Scientist: The target is a bacterial ASCH domain-containing protein: MHASVEAMWRSFLHSRGETPETSQLRLSSFHFCDKEHDADLCARLVVAGVKRATSPSLWFFESRAERLPAVGDLHVITNWAGEAQCVVRTTQVEVVPFDQVTEEHAAAEGEGDGTLAWWRRVHWEYYARELSGTQFERRADMPIVCERFERIW

The starting design is a 64-residue minibinder: MKPAFTEKQYLALINFFIELMMDLRRRAGDGDPELQELADEAKDIMMALMREHHEFFGPEFSDQ

The predicted pose of the binder on its target:
Amino acid sequence: MHASVEAMWRSFLHSRGETPETSQLRLSSFHFCDKEHDADLCARLVVAGVKRATSPSLWFFESRAERLPAVGDLHVITNWAGEAQCVVRTTQVEVVPFDQVTEEHAAAEGEGDGTLAWWRRVHWEYYARELSGTQFERRADMPIVCERFERIW
Amino acid sequence: MKPAFTEKQYLALINFFIELMMDLRRRAGDGDPELQELADEAKDIMMALMREHHEFFGPEFSDQ
Repeated sequence: MHASVEAMWRSFLHSRGETPETSQLRLSSFHFCDKEHDADLCARLVVAGVKRATSPSLWFFESRAERLPAVGDLHVITNWAGEAQCVVRTTQVEVVPFDQVTEEHAAAEGEGDGTLAWWRRVHWEYYARELSGTQFERRADMPIVCERFERIW
Repeated sequence: MKPAFTEKQYLALINFFIELMMDLRRRAGDGDPELQELADEAKDIMMALMREHHEFFGPEFSDQ
């Protein structure tokens, strides 16, 4: 874990009158994307308030036996090198079929030109990769975890 | 059709317009609608560049 993550987390907790030792909140950090340029750009878009959503499939969580994100979850977003960029809080989680994802959600994701048409094209290919090696195959009605978040630190 | 820029140049331009948008928003605060409008233009340019980057160099942003 890059030292800047712990430093930012302590700074955030201090703003709440807490320390890592007294807080019930637990540190969690990650970067978006599987490539350096994408991860770095995504982090910058989050800091700028342009990227405010993400869309893993429900099957991503089921195939890994992982819990779904929940409203109130906190994360330190990093760039590719693991350097802390901001703290985000999950504000909304809604599971919808792929073919029912809205223009508002696509715009909130802040990728490409922000349109639903672009979002659908890119995510259709993304889900094929996400589900590779699992028992699931992408479908137009597959369940998508539409997660909204906001930068709070 | 061919891209206007290299992939590296697209990424550099996108990052430049992100920085510009953020700087203009900071300077605009609550009370400068002209600067806020320029920030919105910078965002629009950034989004158009992201679309062009995707069109020529593939899908990069769609995963965790």

How does it sit on the target?

Colleague: It is a helical design that finds no reliable placement. Every structure we discuss, and every gain, loss or tie, is computed rather than measured. Each mutant is compared with the incumbent, the best design so far.

Scientist: What is the verdict on D63A?

Colleague: Detrimental, by prediction. Alanine removes a negative charge from the binder's third helix. Neither version docks convincingly, so I cannot tie the loss to a contact.

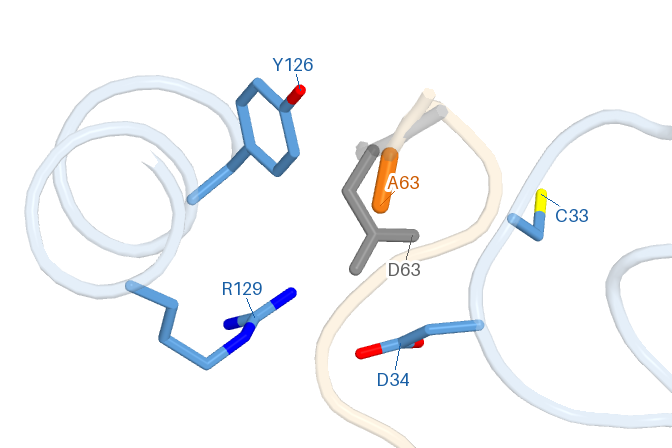
D63A, with the old side chain in gray, the new in orange, and target Cys33, Asp34, Tyr126 and Arg129 in blue. The close-ups each come from a single predicted structure, whose polar contacts are dashed; the text counts only contacts that most of the models share.

Scientist: I only have budget for mutants that improve binding. Does Q64V qualify?

Colleague: It doesn't; predicted binding is flat. The binder's last residue, in a loop, goes from a polar amide to a small hydrophobic group, and the placement stays uncertain.

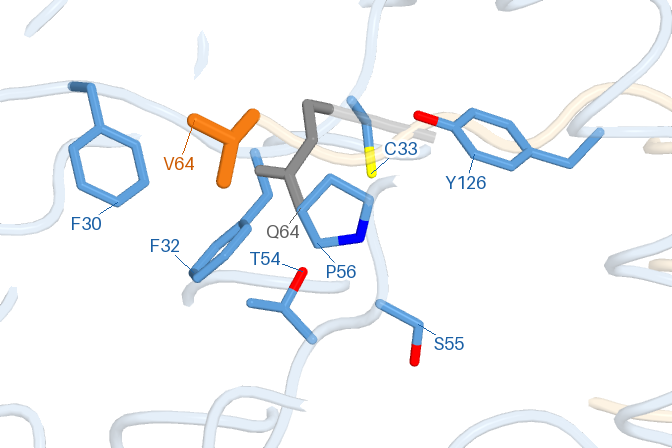
Q64V with target residues including Phe30, Phe32, Pro56 and Tyr126.

Scientist: Do I18T, F61N and S62Y together reduce the binder's affinity for the target?

Colleague: Yes, they are predicted to. Hydrophobic side chains in its first and third helices become polar, while a serine becomes a bulky aromatic. With no dependable pose, the cause is unclear.

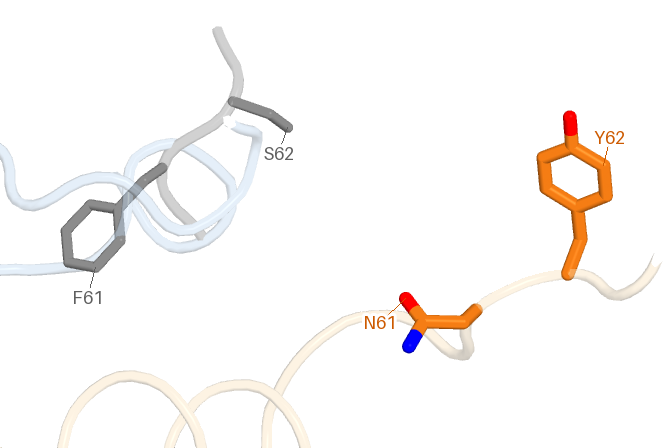
S62Y and F61N, with the old binder laid onto the new pose and no target residue near enough to draw.

Scientist: Your verdict on H54E?

Colleague: Neutral, as modelled. An acid replaces the histidine ring in the binder's second helix, and neither has an identifiable partner on the target.

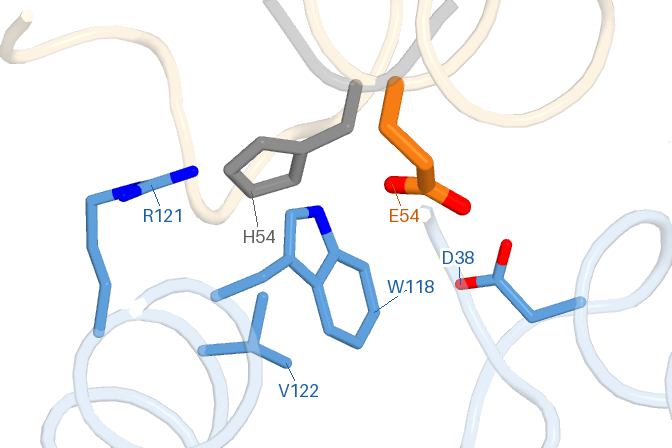
H54E with target Asp38, Trp118, Arg121 and Val122.

Scientist: Does M50K earn a place in my budget?

Colleague: No, computed binding is about level. Lysine keeps a long, flexible side chain in the second helix and adds a positive charge, but the binder still has no settled position.

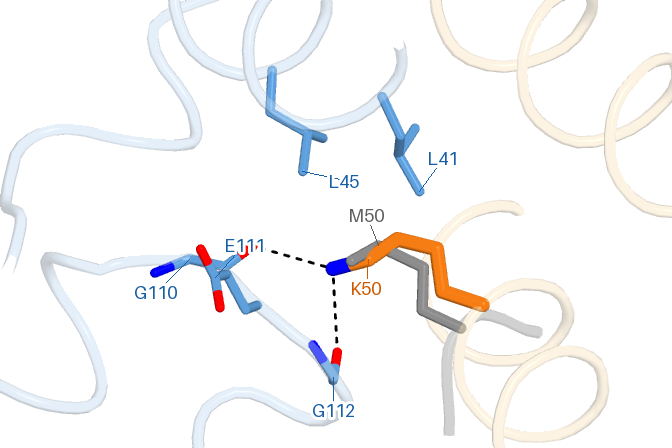
M50K with target Leu41, Leu45, Gly110, Glu111 and Gly112.

Scientist: Does Q64I reduce affinity?

Colleague: No, it leaves predicted affinity much as it is, and the docking remains unresolved. Taken with valine, this suggests that a hydrophobic tip is not enough to anchor the binder.

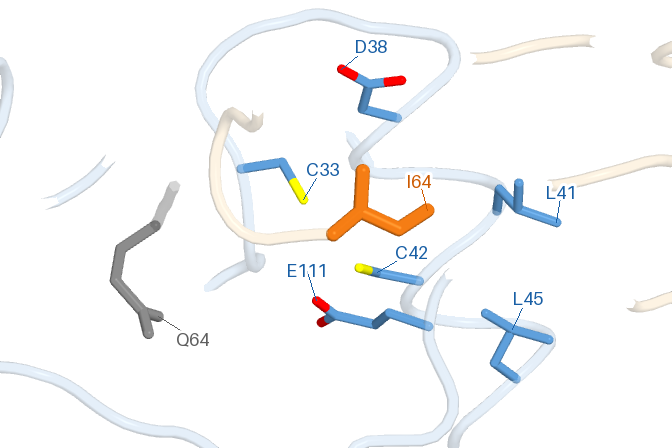
Q64I, with the old binder laid onto the new pose, near target Cys33, Leu41, Leu45 and Glu111.

Scientist: What is the verdict on N15S?

Colleague: Neutral in the predictions. One small polar side chain replaces another in the binder's first helix, with no trustworthy interface before or after.

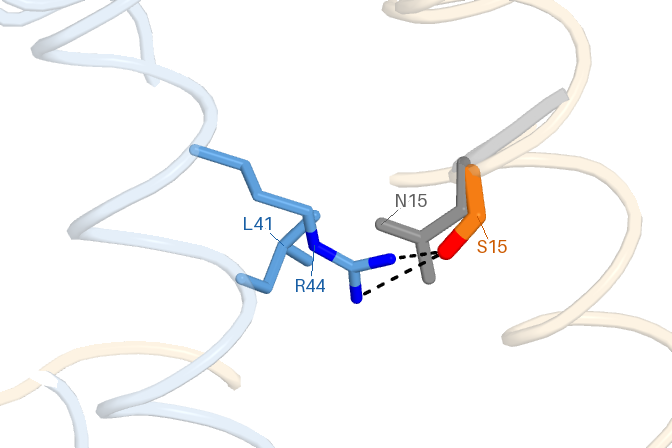
N15S with target Leu41 and Arg44.

Scientist: Would I18M, K43Q and M47L together qualify for my budget?

Colleague: They wouldn't; expected binding goes down. The substitutions reshape hydrophobic side chains in the first two helices and remove a positive charge. No reliable contacts explain the drop, and none of the three can be singled out.

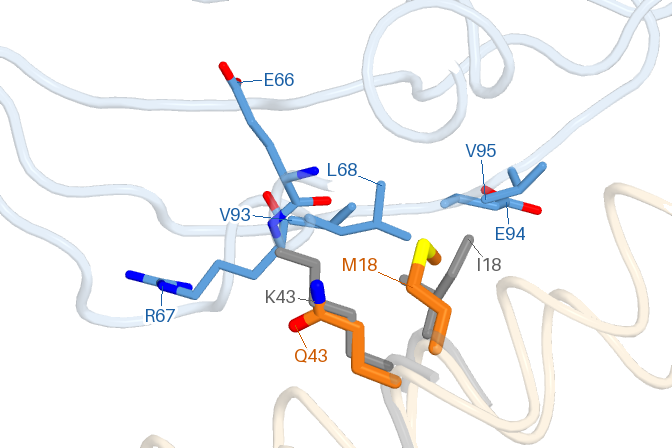
I18M and K43Q, with the old binder laid onto the new pose, near target Glu66 to Leu68 and Val93 to Val95.

Scientist: Does combining M21V, M46Y and M50H reduce affinity?

Colleague: Yes, modelled affinity falls. Three flexible methionines give way to a branched side chain and two rings. Those might be harder to accommodate, but the pose is too uncertain to tell.

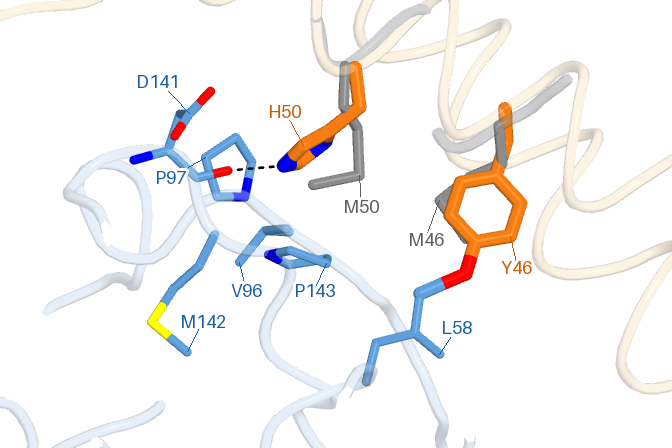
M50H and M46Y, with the old binder laid onto the new pose, near target Leu58, Val96, Pro97 and Met142.

Scientist: And the verdict on H54V?

Colleague: Predicted to be detrimental. Valine is shorter than histidine and branches near the backbone, which helices tend to disfavor. That is only a possible reason, since neither design has a clear binding site.

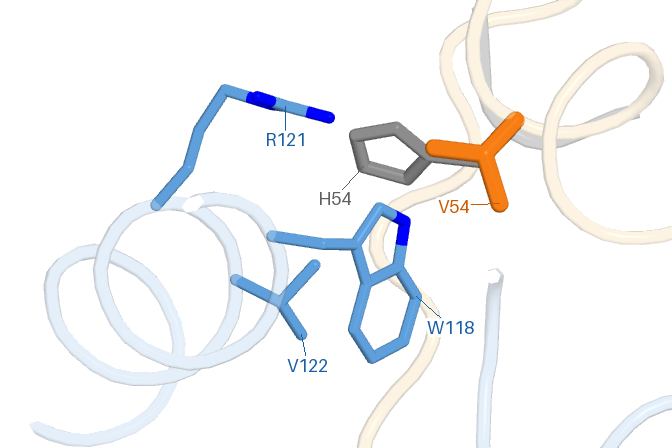
H54V with target Trp118, Arg121 and Val122.

Scientist: Is a mutant with E19M, F61H and D63K worth my budget?

Colleague: No, computed binding declines. The binder loses two acids, gains a lysine and trades phenylalanine for a more polar ring. Its placement is still in doubt, so I cannot say which change matters.

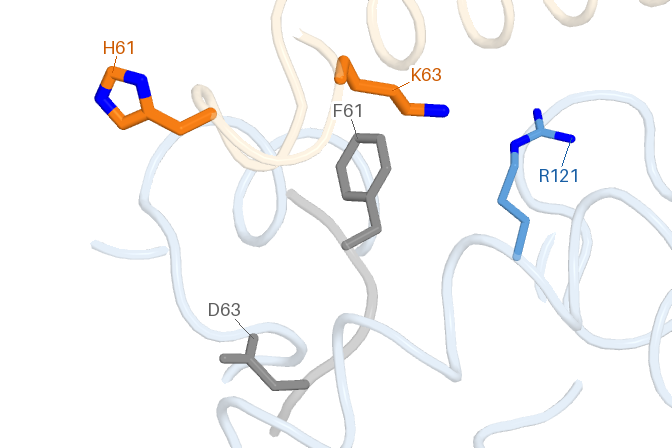
F61H and D63K, with the old binder laid onto the new pose, near target Arg121.

Scientist: Does I18F reduce affinity?

Colleague: Yes, it reduces predicted affinity. A large, rigid ring replaces isoleucine in the first helix, though there are no dependable contacts to show why that hurts. The starting design remains the incumbent.

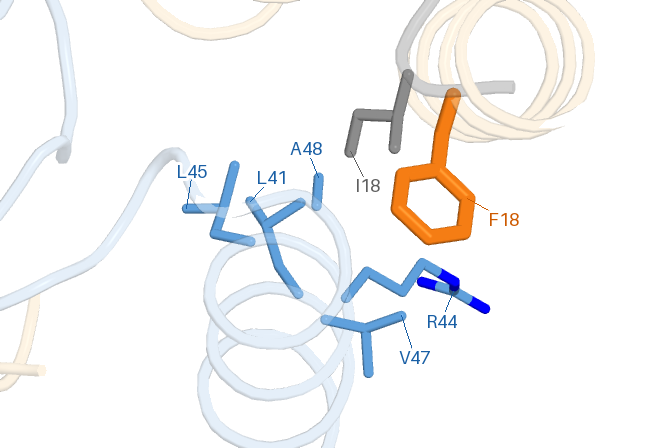
I18F with target Leu41, Arg44, Leu45, Val47 and Ala48.

Scientist: What is the verdict on N15Y?

Colleague: Beneficial, by prediction. With asparagine the binder has no defined pose, and with tyrosine it adopts one. Binder Tyr15 lies against target Leu41 and Arg44 and forms a hydrogen bond to the Leu41 backbone.

The ring probably supplies a broad surface for the leucine and the arginine's hydrocarbon stem, while the hydroxyl offers a polar tip. Asparagine and serine can form hydrogen bonds too, but lack that reach and surface. N15Y is carried forward.

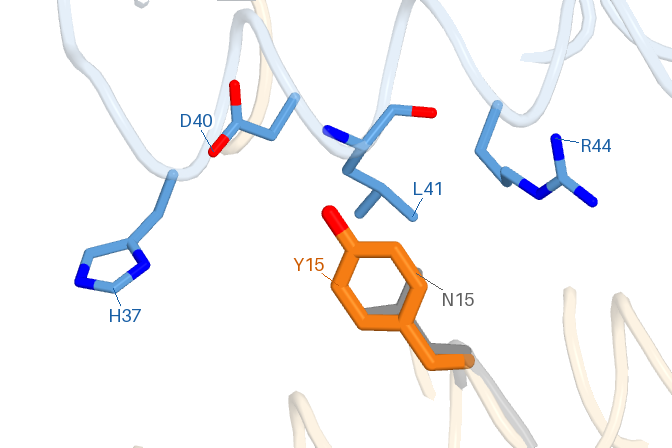
N15Y with target His37, Asp40, Leu41 and Arg44.

Scientist: On that incumbent, does I18M qualify for my budget?

Colleague: It doesn't; modelled binding hardly moves. Binder Ile18 already rests on target Arg44 and Leu45. Methionine keeps those partners and also reaches Ala48, but the cost of ordering a more flexible side chain may offset the added contact. Ile18 stays.

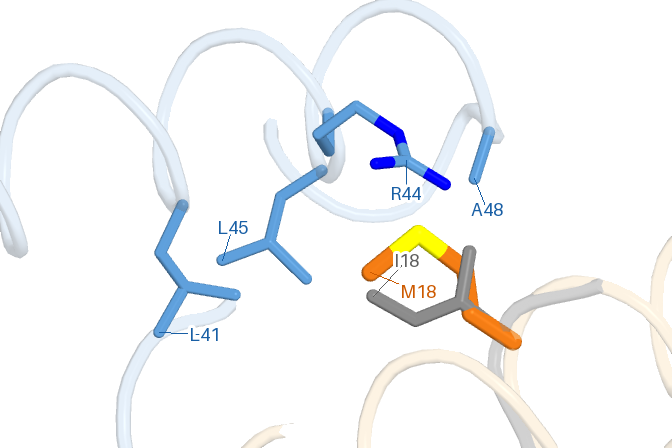
I18M with target Leu41, Arg44, Leu45 and Ala48.

Scientist: Do Y15D, M47D and D63A together reduce affinity?

Colleague: Yes, predicted affinity drops, and the defined pose is lost. In the incumbent, binder Tyr15 holds target Leu41 and Arg44, and binder Met47 touches target Asp113. Binder Asp63 forms a salt bridge with target Lys51 and hydrogen bonds with Thr54, Ser55 and Tyr126, though it also sits near the like charges of Glu109 and Glu111.

The mutant gives up the ring, puts an acid where target Asp113 could repel it, and removes the salt bridge. Any of these could contribute, and D63A alone is already unfavorable in the starting design.

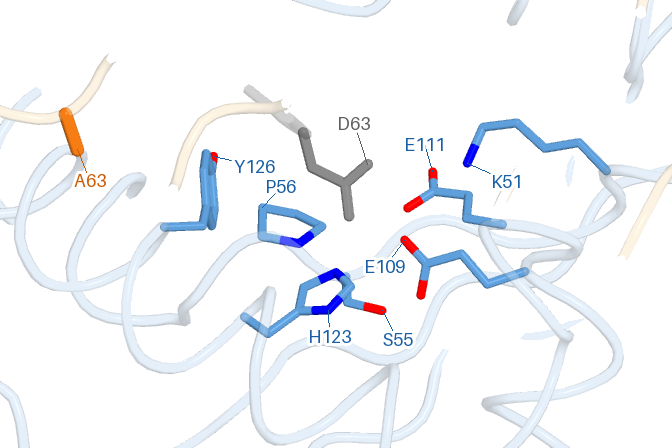
D63A, with the mutant laid onto the earlier design's pose, near target Lys51, Ser55, Glu109, Glu111 and Tyr126.

Scientist: Your verdict on I14F?

Colleague: Severely detrimental, as computed. Binder Ile14, in the first helix, nestles against target Leu41, and with phenylalanine the binder no longer docks reliably. Both side chains are hydrophobic, so I suspect shape: the ring may not fit beside the leucine that binder Tyr15 also uses. Ile14 stays.

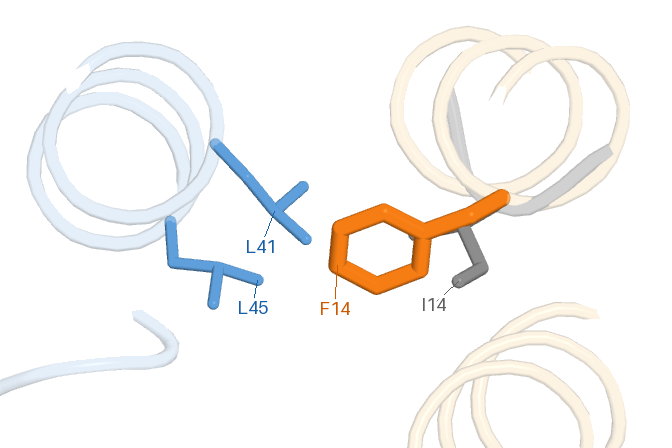
I14F, with the mutant laid onto the earlier design's pose, near target Leu41 and Leu45.

Scientist: Does H54Y qualify for my budget?

Colleague: It qualifies; predicted binding goes up sharply. Binder His54 contacts target Trp118 and Val122 and forms a hydrogen bond with Arg121. Tyrosine keeps the hydrophobic partners, loses that hydrogen bond, and the pose shifts.

A larger aromatic ring plausibly covers the tryptophan and valine better. Glutamate and valine, which bring no gain here, offer no ring, although both are judged in the starting design. The shift may also help elsewhere, so local contacts need not explain the whole gain. The incumbent now carries N15Y and H54Y.

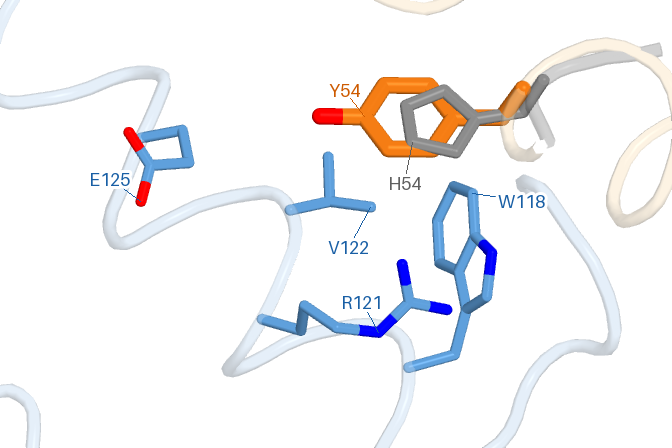
H54Y with target Trp118, Arg121, Val122 and Glu125.

Scientist: Do M21F, R51K and F61M together reduce affinity?

Colleague: No, they are predicted to raise it. Binder Met21 touches target Ala48 and Val50, whereas Phe21 touches only Val50. Binder Lys51 retains the arginine's packing against target Asp113 and Trp118 and its salt bridge to Asp113, without the close approach to positively charged target Arg121. Binder position 61 has no lasting contact either way, and binder Met46 loses touch with target Leu45.

Relief of charge repulsion is a reasonable inference, but no mutant isolates R51K. All three substitutions join the incumbent.

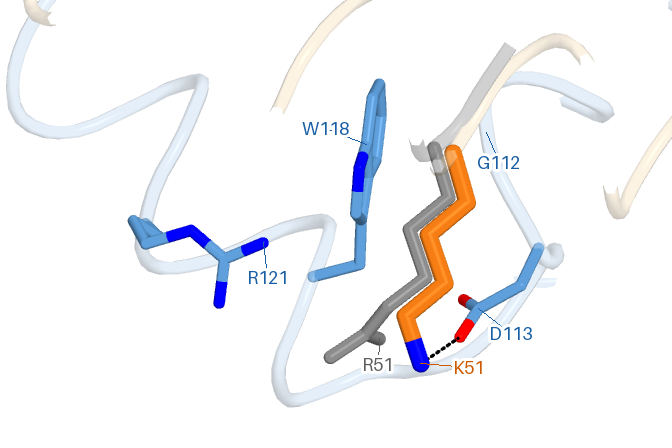
R51K with target Gly112, Asp113, Trp118 and Arg121.

Scientist: What is the verdict on Q64H?

Colleague: Neutral, as modelled. Binder Gln64 has no consistent partner, while histidine forms a hydrogen bond with target Glu109. At a mobile chain end, such a bond may do little more than replace one with water. Gln64 stays.

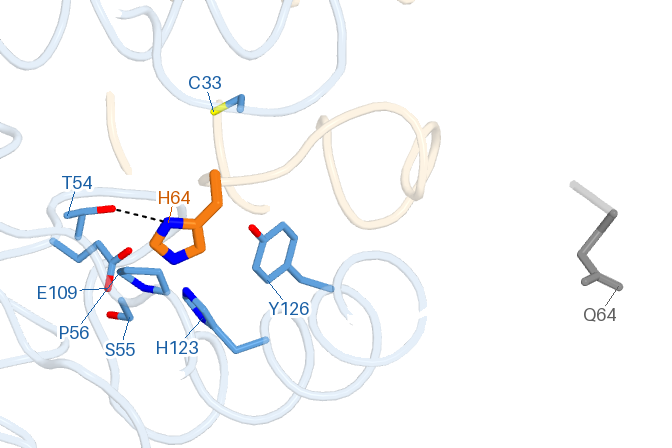
Q64H, with the old binder laid onto the new pose, near target Thr54, Glu109, His123 and Tyr126.

Scientist: Which design comes out best overall?

Colleague: The one carrying N15Y, M21F, R51K, H54Y and F61M: MKPAFTEKQYLALIYFFIELFMDLRRRAGDGDPELQELADEAKDIMMALMKEHYEFFGPEMSDQ

It is predicted to bind far better than the starting design, and its interface is modelled with confidence.

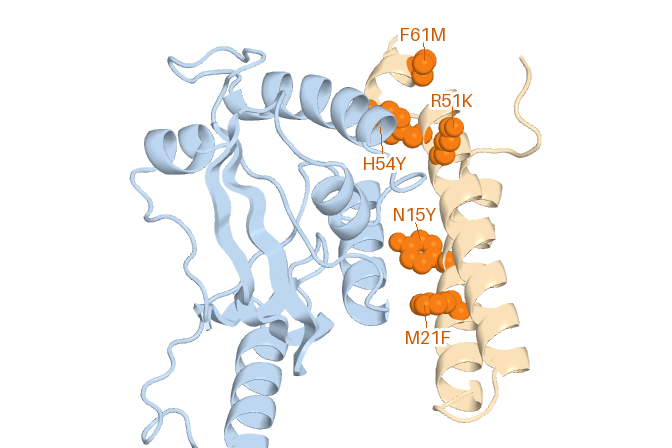
The whole final complex, with the target in pale blue, the binder in pale orange and the side chains that differ from the start as orange spheres.

Scientist: So what does this target want from a binder?

Colleague: The predictions favor two helices with a largely hydrophobic face and a few matched charges. The binder's first helix follows the target from His37 to Val50. Binder Leu11 meets target His37, Ile14 meets Leu41, and Ile18 meets Arg44 and Leu45. Binder position 15 favors tyrosine, which combines packing with a hydrogen bond to the target backbone. Further along, binder Phe21 and Met22 cover target Val47, Ala48 and Val50. Binder Glu19 forms a salt bridge with target Arg44, and binder Arg25 bonds to the backbone of target Ala48.

On the second helix, binder Lys43 and Met46 lean on target Val50, while binder Met47 and Met50 cover the target loop from Gly110 to Asp113, with Met50 also reaching Leu45. Binder position 51 appears to suit a positive charge that reaches target Asp113 while clearing Arg121, and position 54 favors tyrosine against target Trp118 and Val122. The two tyrosines have the clearest support, because each improves the design as a single substitution. Many of the other preferences are only read from the modelled interface.

The predictions argue against adding rings indiscriminately: isoleucine fares better than phenylalanine at binder position 14 and, in the starting design, at 18. Aspartate at 15 and 47 also looks risky, though that evidence comes from a combined mutant. Nothing tried at position 64 helps, even with a new hydrogen bond, so the better prospects are side chains that fit the target along the two contacting helices.